# Designing a minibinder against a Planococcus RNA polymerase sigma factor

Target sequence (possibly a single domain of the sigma factor): MTTNQELRTIHMVKDKASFEAFYNKYEYFLFNIAYKLTGDKDQSEVLLTKVFKRIKEHPSDLFEASTKNPTFTLFELTVRVHKENCQSLYP

Starting minibinder, 67 residues: MSRRERRRLLRQAARLALREEGASAEETEAMMRRLRALPPEASDQEVIMAVLDLLLEVQREKARRAN

This is the structural model for those sequences.
């Protein structure tokens, strides 16, 4: 329950204002992860765009597992999308 | 969920991520010792950054073997 604010923020990604609050809260953290993964500012922004698109499309996957840490869930998603990007470079 | 319980679940998820990335069981356990050694007051974000550093270490070793 100590992450209730983060969970409520994730649950509210359905509307524009809630999504902006979510984005502002996690942007710095997720960008640091993305930059460590890609080594490049532009690729990091591409990766984050895909991550946030995935969150918007499948928000229930991020927070209906109420026992999961939402910060770690966002990290896991970022790593997974990055791996998918690397695989798709050679279709 | 308590902070202690959340930290335990974080470490459990990290172990699975390290194995999925290709670390051996022995490598994974050594890395898990480093995560357990983090201060109990470390934030979830600090712990996750440490996990990322470990995953990148595994990835670098995998790339070295591929050369």
């Amino acid at each position: 329950m100590t992450t209730n604010q983060e969970l409520r923020t994730i649950h509210m990604v359905k509307d524009k204002a809630s999504f902006e609050a979510f984005y502002n809260k996690y942007e710095y953290f997720l960008f640091n992860i993305a930059y460590k993964l890609t080594g490049d500012k532009d690729q990091s922004e591409v990766l984050l765009t895909k991550v946030f698109k995935r969150i918007k499309e499948h928000p229930s996957d991020l927070f209906e597992a109420s026992t999961k840490n939402p910060t770690f869930t966002l990290f896991e998603l970022t790593v997974r999308v990055h791996k998918e990007n690397c695989q798709s470079l050679y279709p | 969920m308590s902070r202690r319980e959340r930290r335990r679940l974080l470490r459990q998820a990290a172990r699975l991520a390290l194995r999925e990335e290709g670390a051996s069981a022995e490598e994974t356990e050594a890395m898990m010792r480093r995560l357990r050694a983090l201060p109990p007051e470390a934030s979830d974000q600090e712990v996750i950054m440490a996990v990322l550093d470990l995953l990148l270490e595994v990835q670098r070793e995998k790339a070295r073997r591929a050369n």

The site on the target was largely helical. F29, I33 and L37 on one stretch and T71, F72, F75 and V79 on another offered a hydrophobic surface, accompanied by the charged K36, E76 and K83 and the loop residue N69.

The starting binder met this surface with its first and third helices. From helix 1, R6 lay against target N69, L10 against N69 and F72, and A13 against F72, while E21 formed a salt bridge with K83. From helix 3, I48, V51, L52 and L55 gathered around target F75, with D44, Q45, M49 and D53 making further contacts.

All structures and binding outcomes here were computed, and none has been checked by experiment. Every change was in the binder, and each mutant was compared with the parent sequence, meaning the best design up to that point.

## 1. R6K and I48A

Predicted binding for R6K with I48A, relative to the parent sequence, was worse. Binder I48 had sat among target F29, T71, F72 and F75, and R6 against N69. The mutant could not be placed reliably on the target. Alanine may have left a hollow among the aromatic rings, though the lysine could also have contributed. Neither change was kept.

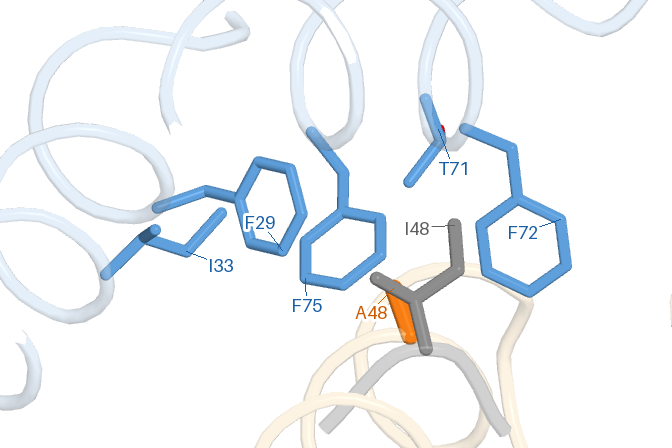
I48A beside target F29, F72 and F75, with the old side chain gray, the new one orange and target residues blue. Throughout, dashed lines are the polar contacts of just the one model drawn; the discussion ignores those that don't recur across predictions.

## 2. Q45T and I48V

Engineered into the parent sequence, Q45T and I48V loosened predicted binding. Both original helix 3 residues had touched target F29, and both replacements were shorter and β-branched. Shortening them together may have left that ring poorly covered, but there was no dependable model of the complex to show it. The pair was dropped.

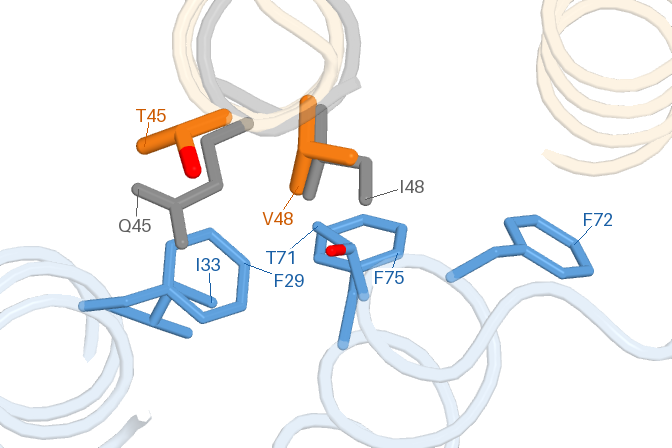
I48V and Q45T with target F29, I33, T71, F72 and F75.

## 3. I48Y and L55V

Introducing I48Y and L55V gave looser modelled binding. Both helix 3 positions had rested on target F75, and the mutant had no well-defined placement. Tyrosine may have crowded the aromatic cluster, while valine offered less reach than leucine. The parent sequence stayed.

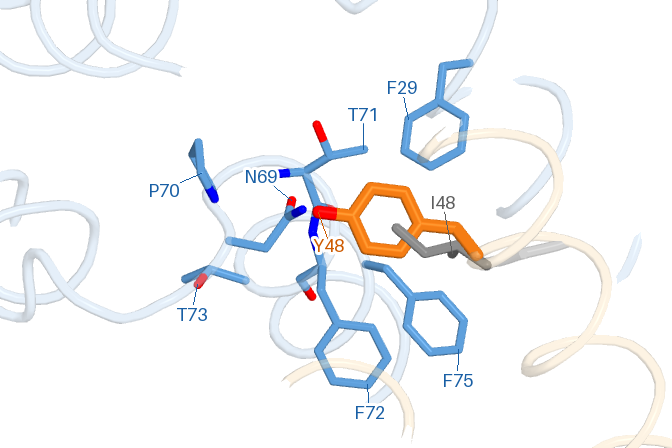
I48Y laid onto the parent's pose, among target F29, T71, F72 and F75.

## 4. M1I and A13I

The M1I and A13I mutant was predicted to be a worse binder than the parent sequence. Binder M1, in a loop, had only grazed the target's M1 and S66, whereas A13 had lain against F72. A branched side chain so close to that ring seemed the likelier problem, although the mutant's placement was too uncertain to tell. Both changes were discarded.

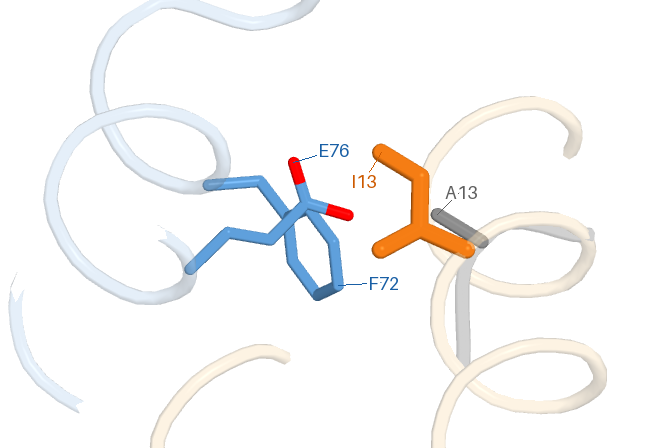
A13I laid onto the parent's pose, near target F72 and E76.

## 5. R15E and L16F

When introduced into helix 1, R15E and L16F impaired predicted binding and were not kept. Neither original residue had touched the target consistently, and the mutant gave no trustworthy complex. The changes reversed a charge and added a ring, but the contacts did not explain the loss.

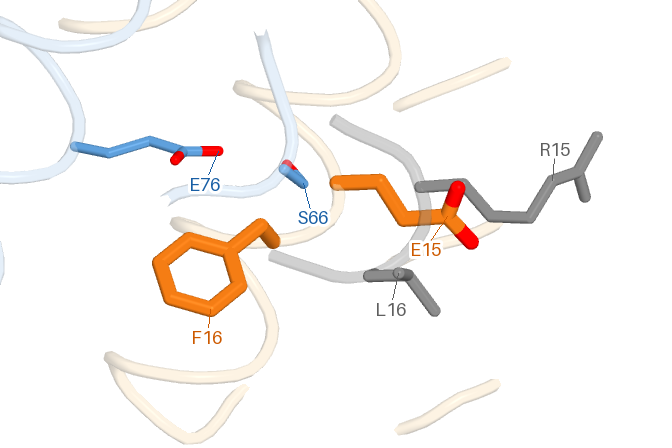
L16F and R15E with target S66 and E76.

## 6. A13V and D44E

Against the parent sequence, A13V with D44E came out worse in the prediction. Binder D44 had hydrogen-bonded to target N69, and A13 had touched F72. Glutamate's extra methylene could have misaligned the hydrogen bond, and valine suits a helix less well than alanine. With no reliable bound structure, either explanation remained possible. Neither change was carried forward.

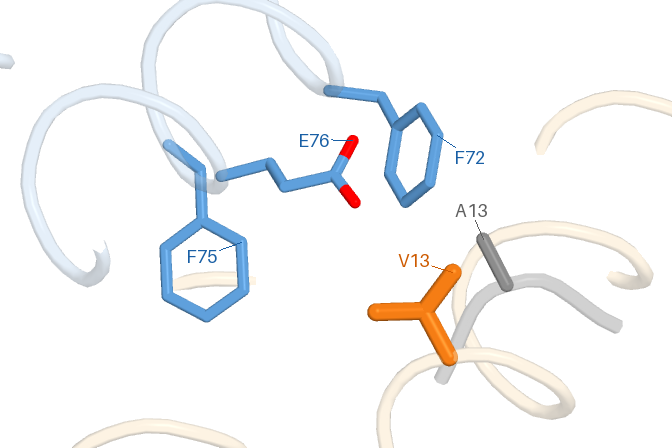
A13V near target F72, F75 and E76.

## 7. L52F and D53G

Built into the parent sequence, L52F and D53G weakened computed binding. Binder L52 had fitted among target I33, K36, L37 and F75, and D53 had formed a salt bridge with K36. Glycine removed that charge and probably made helix 3 less stable, while phenylalanine may have been too bulky. The mutant lacked a credible docking position and was set aside.

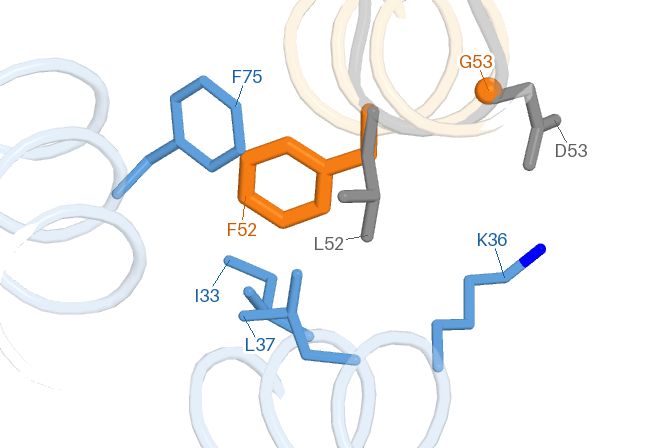
L52F and D53G laid onto the parent's pose, with target I33, K36, L37 and F75.

## 8. E21D and D44N

With E21D and D44N introduced, the expected result was looser binding. Binder E21 had paired with target K83, and D44 with N69. The shorter aspartate might not have reached the lysine, and neutral asparagine is generally a weaker hydrogen-bond acceptor than aspartate. The new contacts could not be established, and the parent sequence was retained.

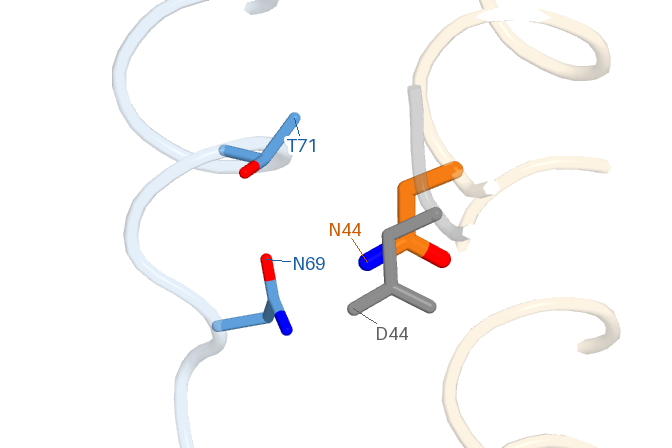
D44N with target N69 and T71.

## 9. R6L and A14W

The R6L and A14W mutant was modelled as a poorer binder than the parent sequence. In helix 1, R6 had leaned on target N69 and A14 had just brushed F72. Leucine was a less natural partner for a polar amide, and tryptophan may have needed more room than was available. No convincing complex emerged, and the pair was dropped.

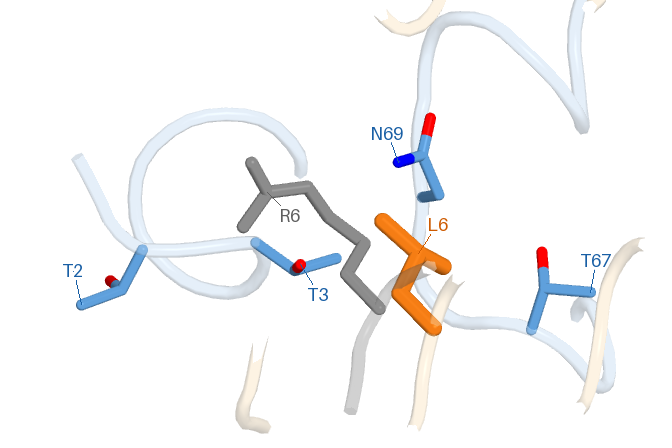
R6L with target T2, T3, T67 and N69.

## 10. E21W and I48F

When placed in this binder, E21W and I48F impaired predicted binding. Tryptophan could not replace the salt bridge from E21 to target K83, and phenylalanine may have overfilled the space between target F29, F72 and F75. The bound arrangement was uncertain, and neither change was kept.

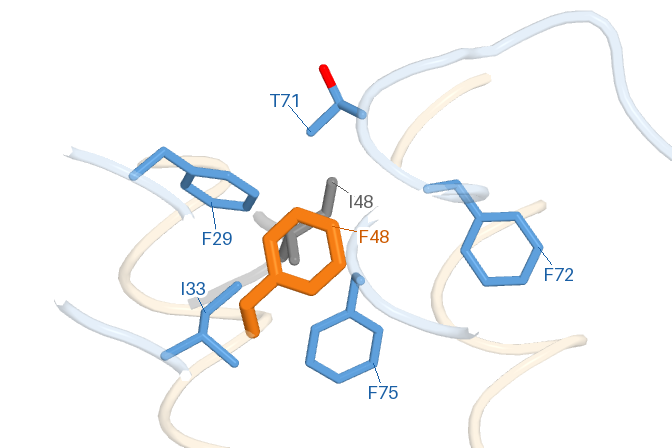
I48F among target F29, I33, T71, F72 and F75.

## 11. R6F and L10F

For R6F with L10F, the computed outcome was worse than the parent sequence. Both original residues had contacted target N69, and L10 also F72. Rigid rings on successive turns of helix 1 may have fitted poorly against the target loop, although the model could not settle their position. The parent sequence stood.

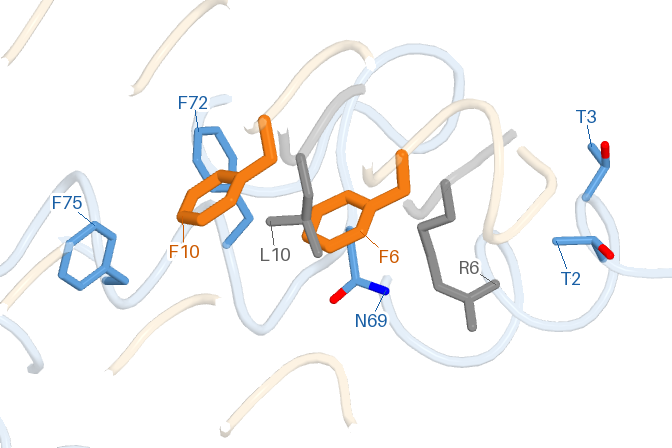
L10F and R6F with target T2, T3, N69, F72 and F75.

## 12. L10V and A13L

Engineered into the parent sequence, L10V and A13L loosened modelled binding. Both helix 1 positions had touched target F72. Taking bulk from one and adding it to the other may have spoiled the fit around that ring, but no secure placement was obtained. The changes were discarded.

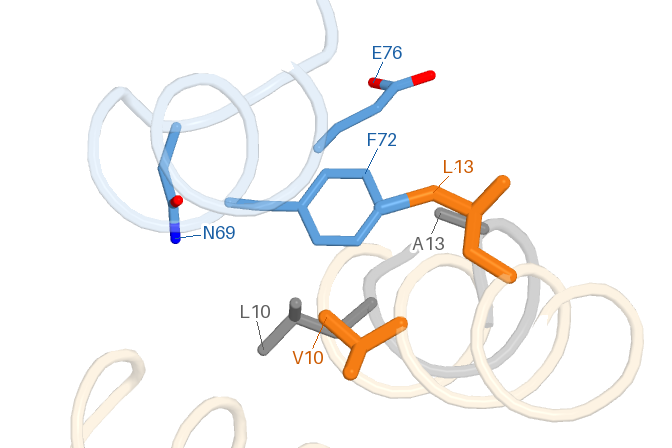
A13L and L10V with target N69, F72 and E76.

## 13. I48V and V51T

Introducing I48V and V51T gave far tighter predicted binding. Binder V48 kept isoleucine's contacts with target F29, T71, F72 and F75. V51 had pressed on F75, whereas T51 only skimmed F72 and F75, and binder D44 gained a contact with T71.

The slightly smaller residue at 48 may have let helix 3 seat differently, but these modest shifts hardly explained so large a gain. I48V had also been in a losing mutant with Q45T, so its partner evidently mattered and valine alone could not be credited. This mutant became the parent sequence.

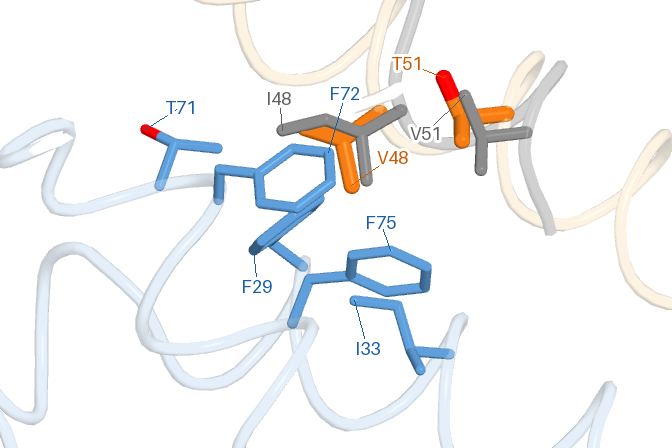
I48V and V51T with target F29, I33, T71, F72 and F75.

## 14. A13M and E20R

The A13M and E20R mutant was predicted to be a better binder than the parent sequence. Binder E20 had made no consistent contact, while R20 formed a salt bridge with target E76, a plausible benefit of reversing the charge. A13 had touched target T67 and F72 in the parent, and M13 retained F72. Binder A14 also settled against F72, and L52 regained L37.

Flexible, unbranched methionine may have been easier to accommodate than isoleucine, valine or leucine, though those had been tried with other partners and an earlier parent. Both changes were carried forward.

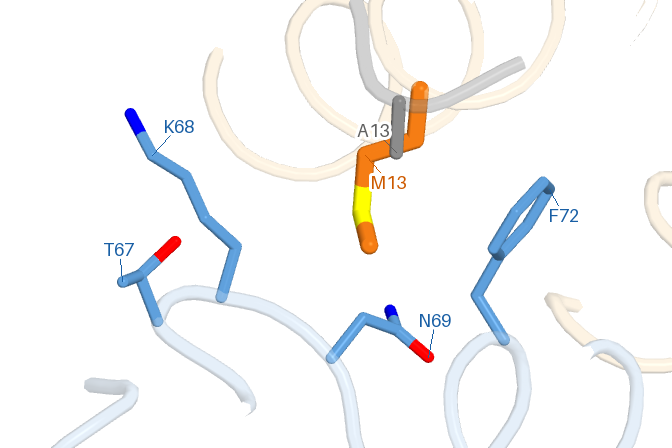
A13M with target T67, K68, N69 and F72.

## 15. A17F and L55Y

When introduced into this binder, A17F and L55Y improved computed binding. Binder A17 had scarcely reached target F72, but F17 lay against F72, F75, E76 and V79. On helix 3, Y55 exchanged leucine's contact with F75 for L37 and V79, and T51 came to rest on F72. The rings probably covered hydrophobic surface that the smaller residues had left open, although their separate contributions were unknown. Both joined the parent sequence.

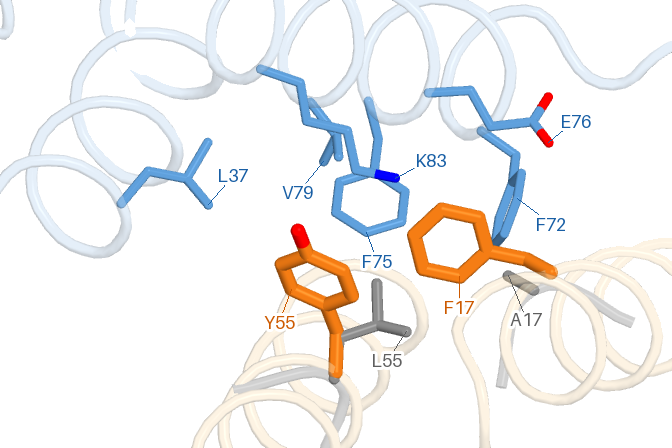
A17F and L55Y with target L37, F72, F75, E76, V79 and K83.

## 16. M13A and V48T

Relative to the parent sequence, M13A with V48T was predicted to be about equivalent. Binder M13 had touched target N69 and F72, and alanine kept only F72. T48, similar in shape to valine, held F29, F72 and F75 but lost T71, while binder M49 gained I33. This suggested that methionine was dispensable at 13 and that a hydroxyl was tolerated at 48, unless opposing effects had cancelled. The parent sequence was retained.

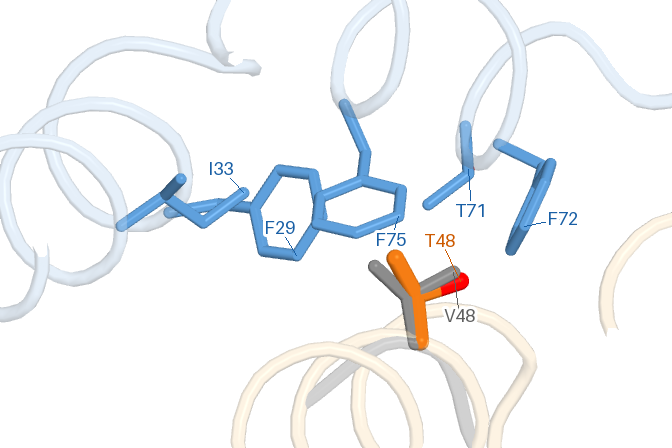
V48T with target F29, I33, T71, F72 and F75.

## The final design

The best design was mutant 15, which carried A13M, A17F, E20R, I48V, V51T and L55Y. Its interface was modelled with confidence, and its predicted binding was far better than that of the start.

Final sequence: MSRRERRRLLRQMARLFLRREGASAEETEAMMRRLRALPPEASDQEVVMATLDLYLEVQREKARRAN

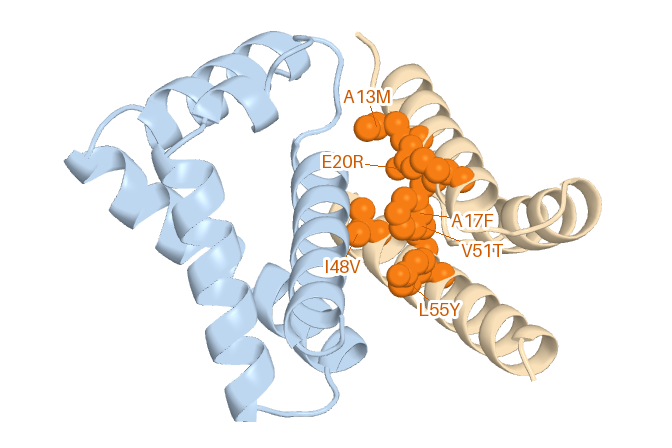
The whole final complex, with the target pale blue, the binder pale orange and side chains that differ from the start as orange spheres.

## What this target wanted from a binder

The predictions favored hydrophobic coverage of target F72 and F75, extending to F29, L37 and V79. On helix 3, that meant a compact β-branched residue at 48 (valine, with threonine apparently tolerated), threonine at 51, leucine at 52 and tyrosine at 55. On helix 1, it meant leucine at 10, methionine or alanine at 13, alanine at 14 and phenylalanine at 17.

Around this core, the favored design matched charges, with binder R20 facing target E76, E21 facing K83 and D53 facing K36. It also kept D44 hydrogen-bonded to N69 and Q45 against F29.

The predictions disfavored mutants with alanine or an aromatic ring at 48, branched side chains at 13, or rings at 10, 14 or 52, as well as those replacing R6, E21, D44, Q45 or D53. These cautions all came from paired changes to the starting design, so a change that lost with one partner could still be worth trying with another.